Researcher: The starting design is an antibody Fv against a DUF6894 domain-containing protein from Bosea sp. PAMC 26642.

Target: MPRFFFTTHDSSSVDIDDEGLDFPNERAAKNAAQRALVDIADEHLPDGERADFKVEVENADHAKIYDASLRFEAREPGQTAEDNDRALDEAADRIAAALKGMR

Starting Fv: VH: QVQLVESGGGVVQPGRSLRLSCAASGFTISGKKMHWVRQAPGKGLEWVAIIRNKRGLKYYADSVKGRFTISRDNSKNTLHLQMNSLRAEDTAIYYCARFRFPFSGSPSDEDYYVWGQGTTVTVSS VL: QSVLTQPPSVSEAPRQRVTISCSGSSSNTEDLFINWYQQFPGKAPKLLIYYDINRLSGVSDRFSGSKSGTSASLAISGLQSEDEAYYYCAASGNGGRSYVFGGGTKLTVL

Folding the sequences together gives this model.
């Protein structure tokens, strides 16, 4: 099984993956990165007006093969926490639909 | 170490209410995905409810929707399950659990999927 | 659609290999990451395999996961009497808004 390494970013920190995970191919690793991105954003979405989240994927040679990002920006007026939660759910659904199309 | 401990189980009659608690230690539950999972005697595992993110977004299995409410008290680091209109089929061991995606800042294998030891609810007439 | 189907029981002789299957609907299972749990009577479940094939640290290499199309499998080689337990496959469903367990498989070591 090929091994892939996932470096995650939030607005204030970077978490470097020294151990990696095995996936059958790059498509599976990209899918995992996208789901990780949504989970990280869901848990770490701040009280502030802006946040950036990113997941970078490297192969076993430590060559970058993929990255994905989510950017949150609060807007005036009318932006709500419910709008942000709905946007995250919709992004996850769009990612799932896009992955089905890649087959 | 990360630990989850459930309490509040007991024997109740159908139609009554019961409130379960799950005390978390070793991590802060605010913002985290937390689950309730149950297991009826001699049966398999059944997912019951999730609470997620700092705003407390909640989802339920169809079998409990409208009767059960998941919640948490961040000041006490405690997860709750309010169970109303209990039925005999709600008889089970109830587990609280944290299911997390790897690489979210704490990659210990034991931190990915943590379970409590369970609390037993018996609904009988 | 978000149903995961397992055989109710499997059995095999000591030192042999057994495979436990986990099947979903044809269109949905290919996108799921399957986790595998072991449960002894009276105990909470214990994670063995996550993301279809990744073995949790400290889990014996006699346990392995695989996935092909809509079917996932847990294989246990070199069967030992202490492997007798219930085994569950599981996955996140509904875009992360729910979680689904298979019906569970009782493993008997003959």
């Amino acid at each position: 099984m090929p091994r892939f390494f996932f470096t995650t970013h939030d607005s204030s920190s970077v978490d470097i993956d020294d151990e990696g995970l095995d996936f059958p191919n790059e498509r599976a690793a990209k899918n995992a990165a996208q789901r990780a991105l949504v989970d990280i954003a869901d848990e770490h979405l701040p009280d502030g007006e802006r946040a950036d989240f990113k997941v970078e994927v490297e192969n076993a040679d430590h060559a970058k093969i993929y990255d994905a990002s989510l950017r949150f920006e609060a807007r005036e007026p009318g932006q709500t926490a419910e709008d942000n939660d709905r946007a995250l759910d919709e992004a996850a659904d769009r990612i799932a639909a896009a992955l089905k199309g890649m087959r | 170490q990360v630990q989850l401990v459930e309490s509040g189980g007991g024997v109740v009659q159908p139609g009554r209410s019961l409130r379960l608690s799950c005390a978390a230690s070793g991590f802060t539950i605010s913002g985290k995905k937390m689950h309730w999972v149950r297991q009826a005697p001699g049966k398999g595992l059944e997912w019951v409810a999730i609470i997620r993110n700092k705003r407390g977004l909640k989802y339920y299995a169809d079998s409990v929707k409208g009767r059960f409410t998941i919640s948490r008290d961040n000041s006490k680091n405690t997860l709750h399950l309010q169970m109303n209109s209990l039925r005999a089929e709600d008889t089970a061991i109830y587990y609280c659990a944290r299911f997390r995606f790897p690489f979210s800042g704490s990659p210990s294998d034991e931190d990915y999927y943590v379970w409590g030891q369970g609390t037993t609810v018996t609904v009988s007439s | 659609q978000s149903v995961l189907t397992q055989p109710p029981s499997v059995s095999e002789a000591p030192r042999q290999r057994v495979t436990i299957s986990c099947s979903g609907s044809s269109s949905n299972t290919e996108d799921l990451f399957i986790n595998w749990y072991q449960q002894f009577p009276g105990k909470a479940p214990k994670l063995l395999i996550y993301y279809d094939i990744n073995r949790l640290s400290g889990v014996s290499d006699r346990f392995s996961g695989s996935k092909s199309g809509t079917s996932a499998s847990l294989a246990i080689s070199g069967l030992q009497s202490e492997d007798e337990a219930y085994y569950y496959c599981a996955a996140s469903g509904n875009g992360g808004r729910s979680y689904v367990f298979g019906g569970g498989t009782k493993l008997t070591v003959l």

How does it sit?

Modeller: All structures and binding changes here are computed, and none has been checked by experiment. H: and L: mark the heavy and light chains, each numbered sequentially, and unprefixed residues are the target's.

The heavy chain meets an acidic helical stretch, with salt bridges from H:Lys33 to Asp39, H:Arg52 to Asp42 and H:Arg98 to Glu43. H:Phe103 rests against Phe6 and Leu21. The light chain covers the loop from Leu21 to Phe23, where L:Asn54 hydrogen-bonds to the backbone of Asp22.

Researcher: The first round tries L:p.Tyr50His, in the framework beside CDR-L2. What happens?

Modeller: Predicted binding is stronger. The tyrosine lies against Leu21, whereas the smaller histidine only grazes it, so the contacts don't explain the gain. The swap is kept, and this becomes the parent, the best design so far and the base for further swaps.

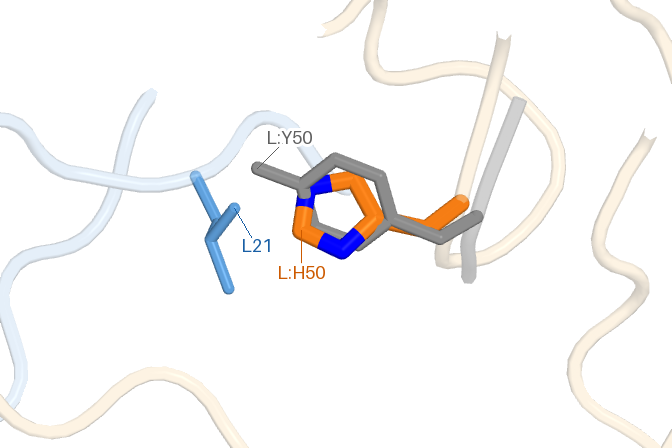
L:p.Tyr50His beside Leu21, with the old side chain in gray, the new in orange and target residues in blue. The close-ups each come from a single predicted structure, whose polar contacts are dashed; the discussion ignores those that don't recur across predictions.

Researcher: What about H:p.Arg55Leu in CDR-H2?

Modeller: It weakens predicted binding and is dropped. The arginine forms a salt bridge with Asp85, hydrogen-bonds to the Leu45 backbone and touches Ala81. Leucine just leans on Pro46. H:Lys33 and H:Lys54 gain contacts, but the bridges from H:Arg52 and L:Arg97 to Asp89 disappear. Nonpolar packing seems a poor trade for charge pairing on this acidic surface.

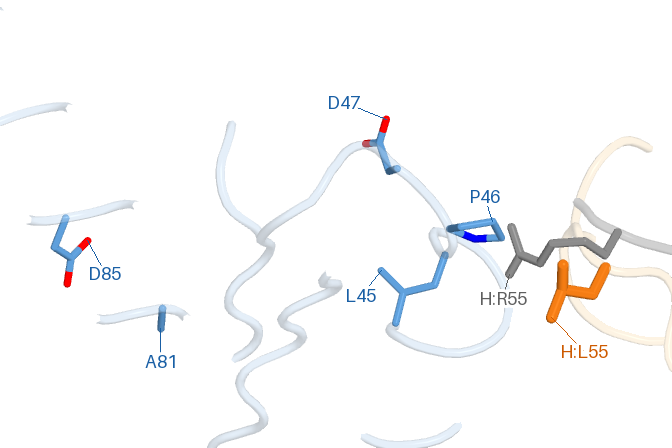
H:p.Arg55Leu with Leu45, Pro46, Ala81 and Asp85.

Researcher: And L:p.Phe33Tyr in CDR-L1 together with L:p.Asn54Tyr in CDR-L2?

Modeller: Predicted binding is far weaker, and the parent stays. There, L:Phe33 sits against Phe23, Asn31 and Ala32, while L:Asn54 touches Leu21 and Asp22 and makes its backbone hydrogen bond. The variant cannot be placed reliably on the target, and this round alone cannot separate the two swaps.

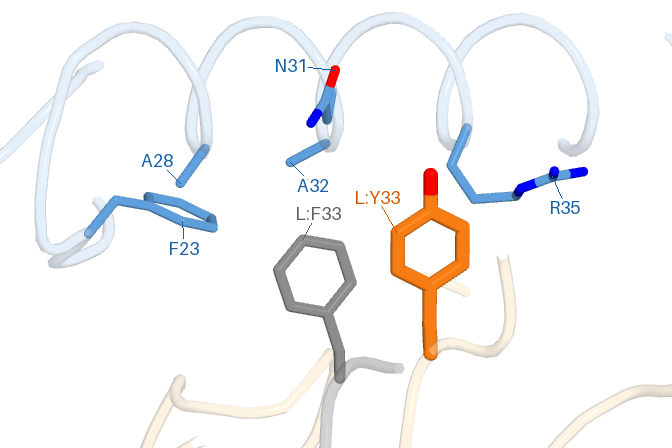
L:p.Phe33Tyr with Phe23, Ala28, Asn31, Ala32 and Arg35.

Researcher: How does L:p.Asn54Leu fare?

Modeller: Again predicted binding is much weaker, so it is discarded. With no trustworthy pose, I can only infer a cause. Leucine is close to asparagine in size but has no amide, so it cannot supply the side-chain hydrogen bond that the Asp22 backbone appears to need.

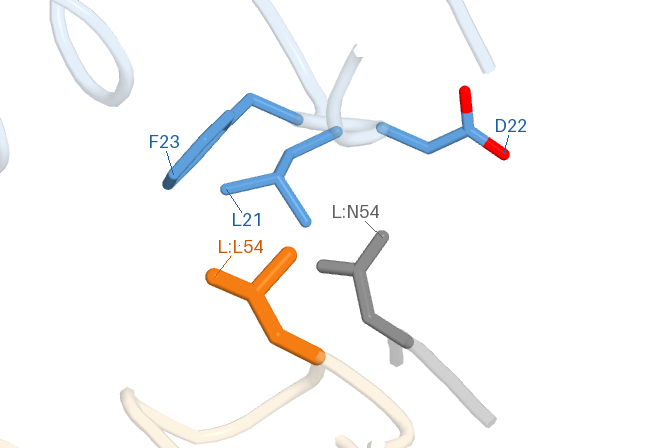
L:p.Asn54Leu with Leu21, Asp22 and Phe23.

Researcher: In CDR-H3, what does H:p.Phe101Tyr do?

Modeller: Predicted binding is essentially unchanged. In this parent the phenylalanine rests on Ala36 in the helix, and tyrosine does the same. The added hydroxyl finds no evident partner, and the swap is not kept.

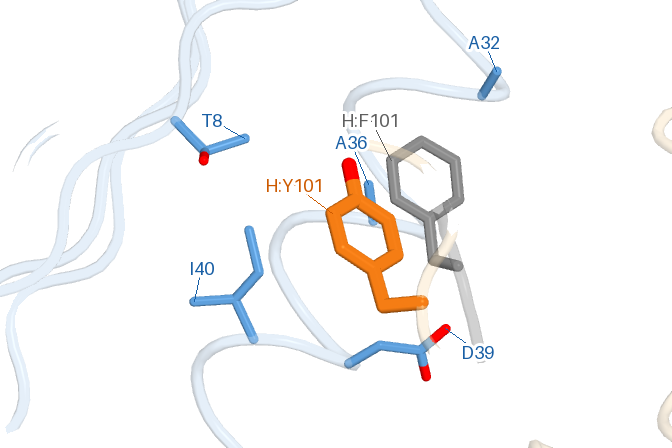
H:p.Phe101Tyr with Thr8, Ala36, Asp39 and Ile40.

Researcher: And next door, H:p.Pro102Ala?

Modeller: It makes little difference to predicted binding, so proline stays. Proline only brushes Leu21, and alanine has no lasting contact. The bridge from L:Arg97 to Asp89 also goes, apparently at little cost.

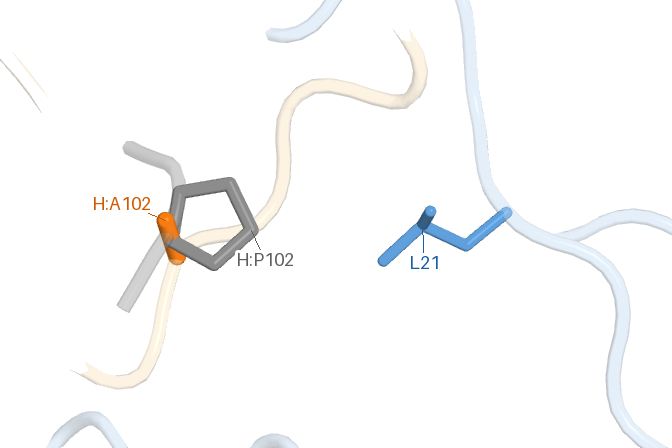
H:p.Pro102Ala near Leu21.

Researcher: What comes of H:p.Ser104Arg, in the same loop?

Modeller: Predicted binding stays about level, and the parent is retained. Serine lies just within reach of Asp17, and arginine settles on no target residue. A positive charge near acidic residues does not guarantee a salt bridge, which also needs the right geometry.

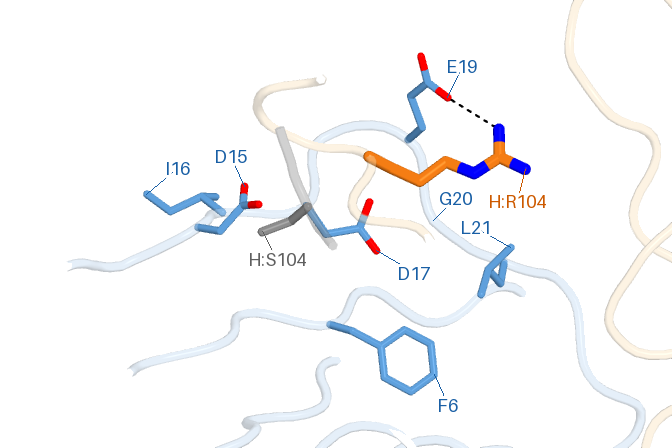
H:p.Ser104Arg with Asp15, Asp17, Glu19 and Leu21.

Researcher: Back in CDR-H2, how about H:p.Arg52Glu?

Modeller: Far weaker binding is predicted, and the swap is rejected. Arginine bridges to Asp42 and Asp89, while glutamate puts a negative charge next to Asp42. H:Lys33 picks up a bridge to Asp42, but H:Arg55 loses its own to Asp85. Attraction has probably turned into repulsion, unsettling the loop.

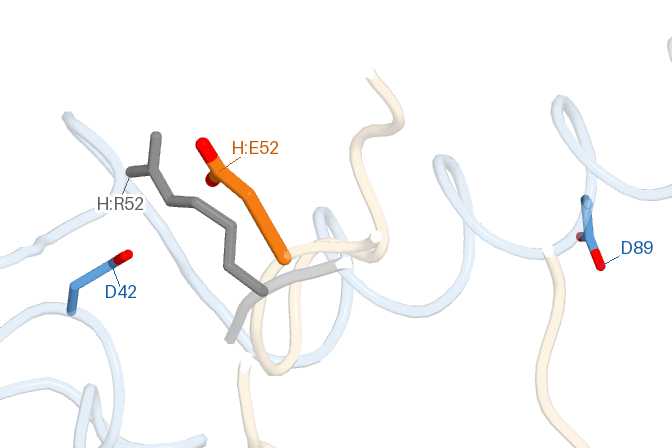
H:p.Arg52Glu with Asp42 and Asp89.

Researcher: What does H:p.Phe103Leu give, in CDR-H3?

Modeller: Stronger predicted binding, and it joins the parent. Just before the swap, the phenylalanine rests on Thr8. Leucine instead nestles among Phe6, Leu21, Ala32 and Ala36, where strand, loop and helix form a hydrophobic patch. A smaller, branched side chain seems to fit there better than a flat ring.

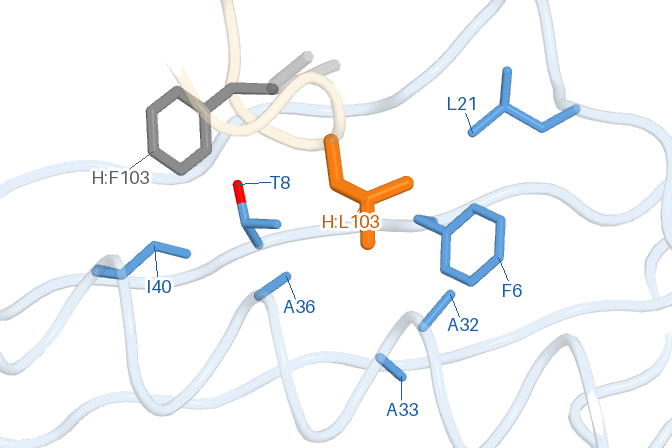
H:p.Phe103Leu with Phe6, Thr8, Leu21, Ala32 and Ala36.

Researcher: On that parent, what does L:p.Asn54Tyr do alone?

Modeller: It leaves predicted binding far weaker and is dropped. Asparagine holds Leu21 and Asp22 as before, while the tyrosine variant has no dependable pose. This swap may therefore suffice to explain the earlier pair, leaving the effect of L:p.Phe33Tyr unknown. Since leucine and tyrosine both fare so poorly, the site probably needs a compact amide against the target backbone.

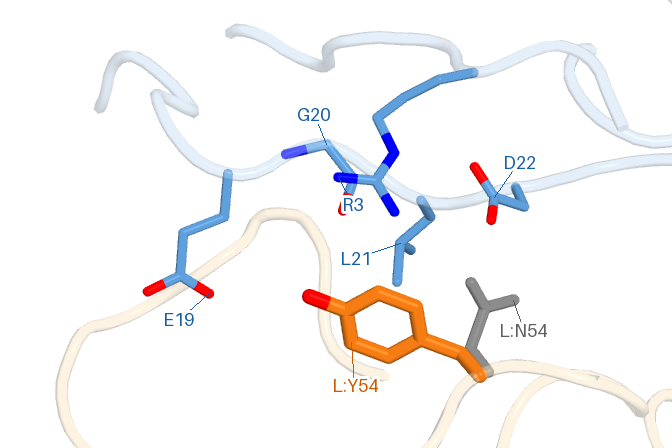
L:p.Asn54Tyr, with the variant laid onto the earlier design's pose, near Glu19, Gly20, Leu21 and Asp22.

Researcher: How about H:p.Phe101Met combined with L:p.Leu32Glu in CDR-L1?

Modeller: Together they make predicted binding stronger, and both carry forward. H:Phe101 touches Asp39 in this parent, while methionine has no stable partner. L:Leu32 makes no regular contact, but glutamate forms a salt bridge with Arg35 on the helix. H:Ser104 and the H:Gly105 backbone also gain hydrogen bonds to Asp17. The new bridge and a resettled CDR-H3 could each help, but neither swap is tried alone, so neither can take the credit.

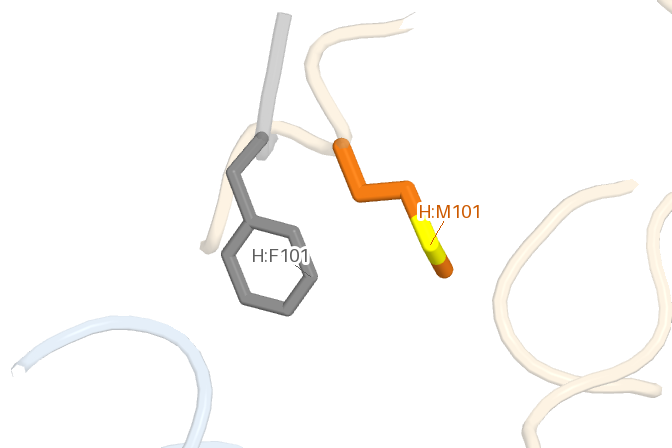
H:p.Phe101Met, with the old binder laid onto the new pose and no target residue close enough to draw.

Researcher: And L:p.Gly95Tyr in CDR-L3?

Modeller: Predicted binding comes out stronger, so tyrosine enters the parent. Neither residue touches the target consistently, and the contacts offer no explanation. Replacing glycine can restrict a loop's flexibility, but here that is only a guess.

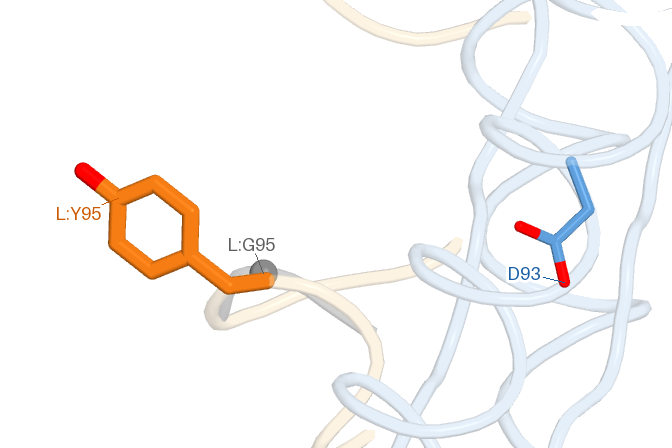
L:p.Gly95Tyr near Asp93.

Researcher: What follows from H:p.Arg98Ala, at the base of CDR-H3?

Modeller: Weaker predicted binding, so arginine stays. Its salt bridge to Glu43 goes, and alanine contacts nothing steadily. H:Lys32 and H:Arg100 bridge to Glu43 instead, but H:Lys33 loses its backbone hydrogen bond there, and H:Ser104 and H:Ser106 lose theirs to Asp17. Neighbouring charges seem to compensate only in part, perhaps because the arginine also positions the loop.

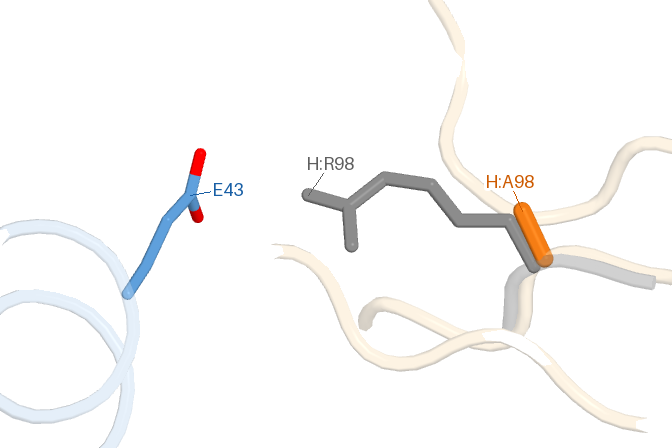
H:p.Arg98Ala with Glu43.

Researcher: And H:p.Lys32Asp in CDR-H1?

Modeller: Predicted binding is much weaker, and the parent stands. Lysine lies against Glu43, whereas aspartate brings a like charge close to it. Glu43 loses its bridge to H:Arg98 and its hydrogen bond to the H:Lys33 backbone, and H:Leu103 slips off Ala33. Repulsion is the likely cause, even though the lysine makes no salt bridge itself.

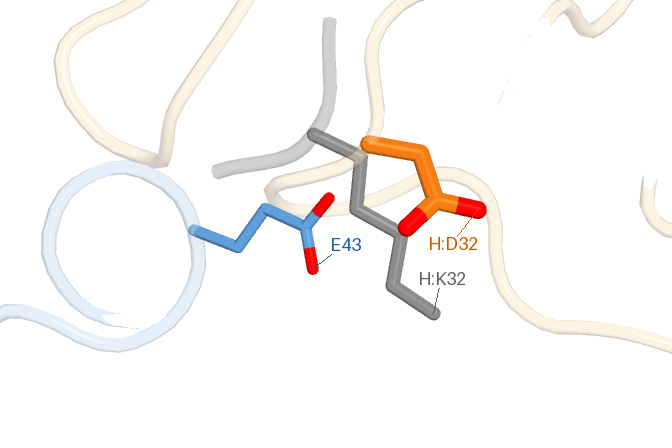
H:p.Lys32Asp with Glu43.

Researcher: What about H:p.Asn53Tyr in CDR-H2?

Modeller: The prediction is far weaker binding, and it is not kept. Asparagine both touches Asp42 and hydrogen-bonds to it, while tyrosine keeps only the packing. H:Lys33 and H:Arg100 gain contacts, but H:Leu103 leaves Ala33 and H:Ser106 loses its hydrogen bonds to Asp17 and the Asp18 backbone. The bulky ring may shift the binder as well as costing a polar contact.

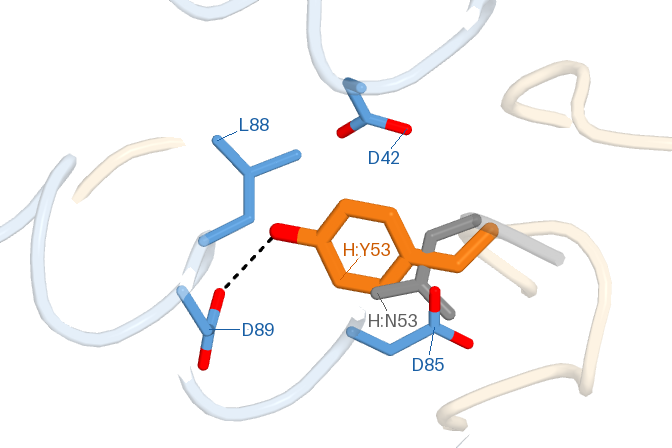
H:p.Asn53Tyr, with the old binder laid onto the new pose, near Asp42, Asp85, Leu88 and Asp89.

Researcher: Which design is best overall?

Modeller: The one carrying H:p.Phe101Met, H:p.Phe103Leu, L:p.Leu32Glu, L:p.Tyr50His and L:p.Gly95Tyr. Its predicted binding is far stronger than the starting design's, and its interface is modelled with confidence.

Final Fv: VH: QVQLVESGGGVVQPGRSLRLSCAASGFTISGKKMHWVRQAPGKGLEWVAIIRNKRGLKYYADSVKGRFTISRDNSKNTLHLQMNSLRAEDTAIYYCARFRMPLSGSPSDEDYYVWGQGTTVTVSS VL: QSVLTQPPSVSEAPRQRVTISCSGSSSNTEDEFINWYQQFPGKAPKLLIHYDINRLSGVSDRFSGSKSGTSASLAISGLQSEDEAYYYCAASGNYGRSYVFGGGTKLTVL

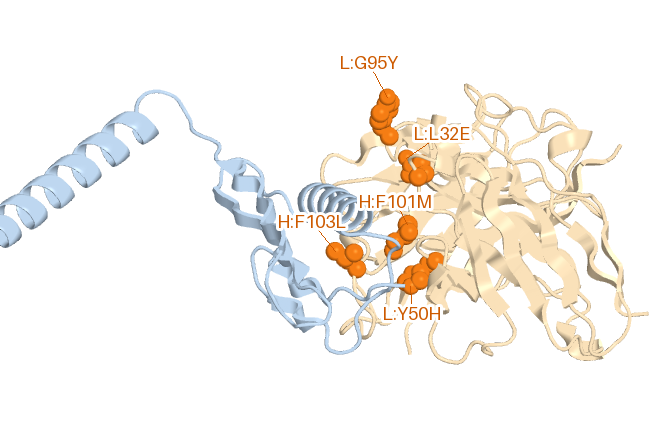
The whole final complex, with the target in pale blue, the binder in pale orange and side chains that differ from the start as orange spheres.

Researcher: So what does this target want from a binder?

Modeller: The predictions favor positive side chains facing Asp39, Asp42 and Glu43, supplied by H:Lys32, H:Lys33, H:Arg52 and H:Arg98, with arginine also preferred over leucine at H:55. They favor asparagine at H:53 for Asp42 and at L:54 for the Asp22 backbone, and a compact hydrophobic residue, H:Leu103, between Phe6 and the helix alanines.

The best model also has L:Phe33 and L:Tyr51 against Phe23 and Ala32, small polar CDR-H3 residues bonding to Asp15, Asp17 and Asp18, and L:Glu32 paired with Arg35, though their individual contributions are not established.

The predictions argue against acidic residues beside Asp42 or Glu43, against removing the arginines at H:52, H:55 and H:98, and against trading either asparagine for a hydrophobic or aromatic side chain.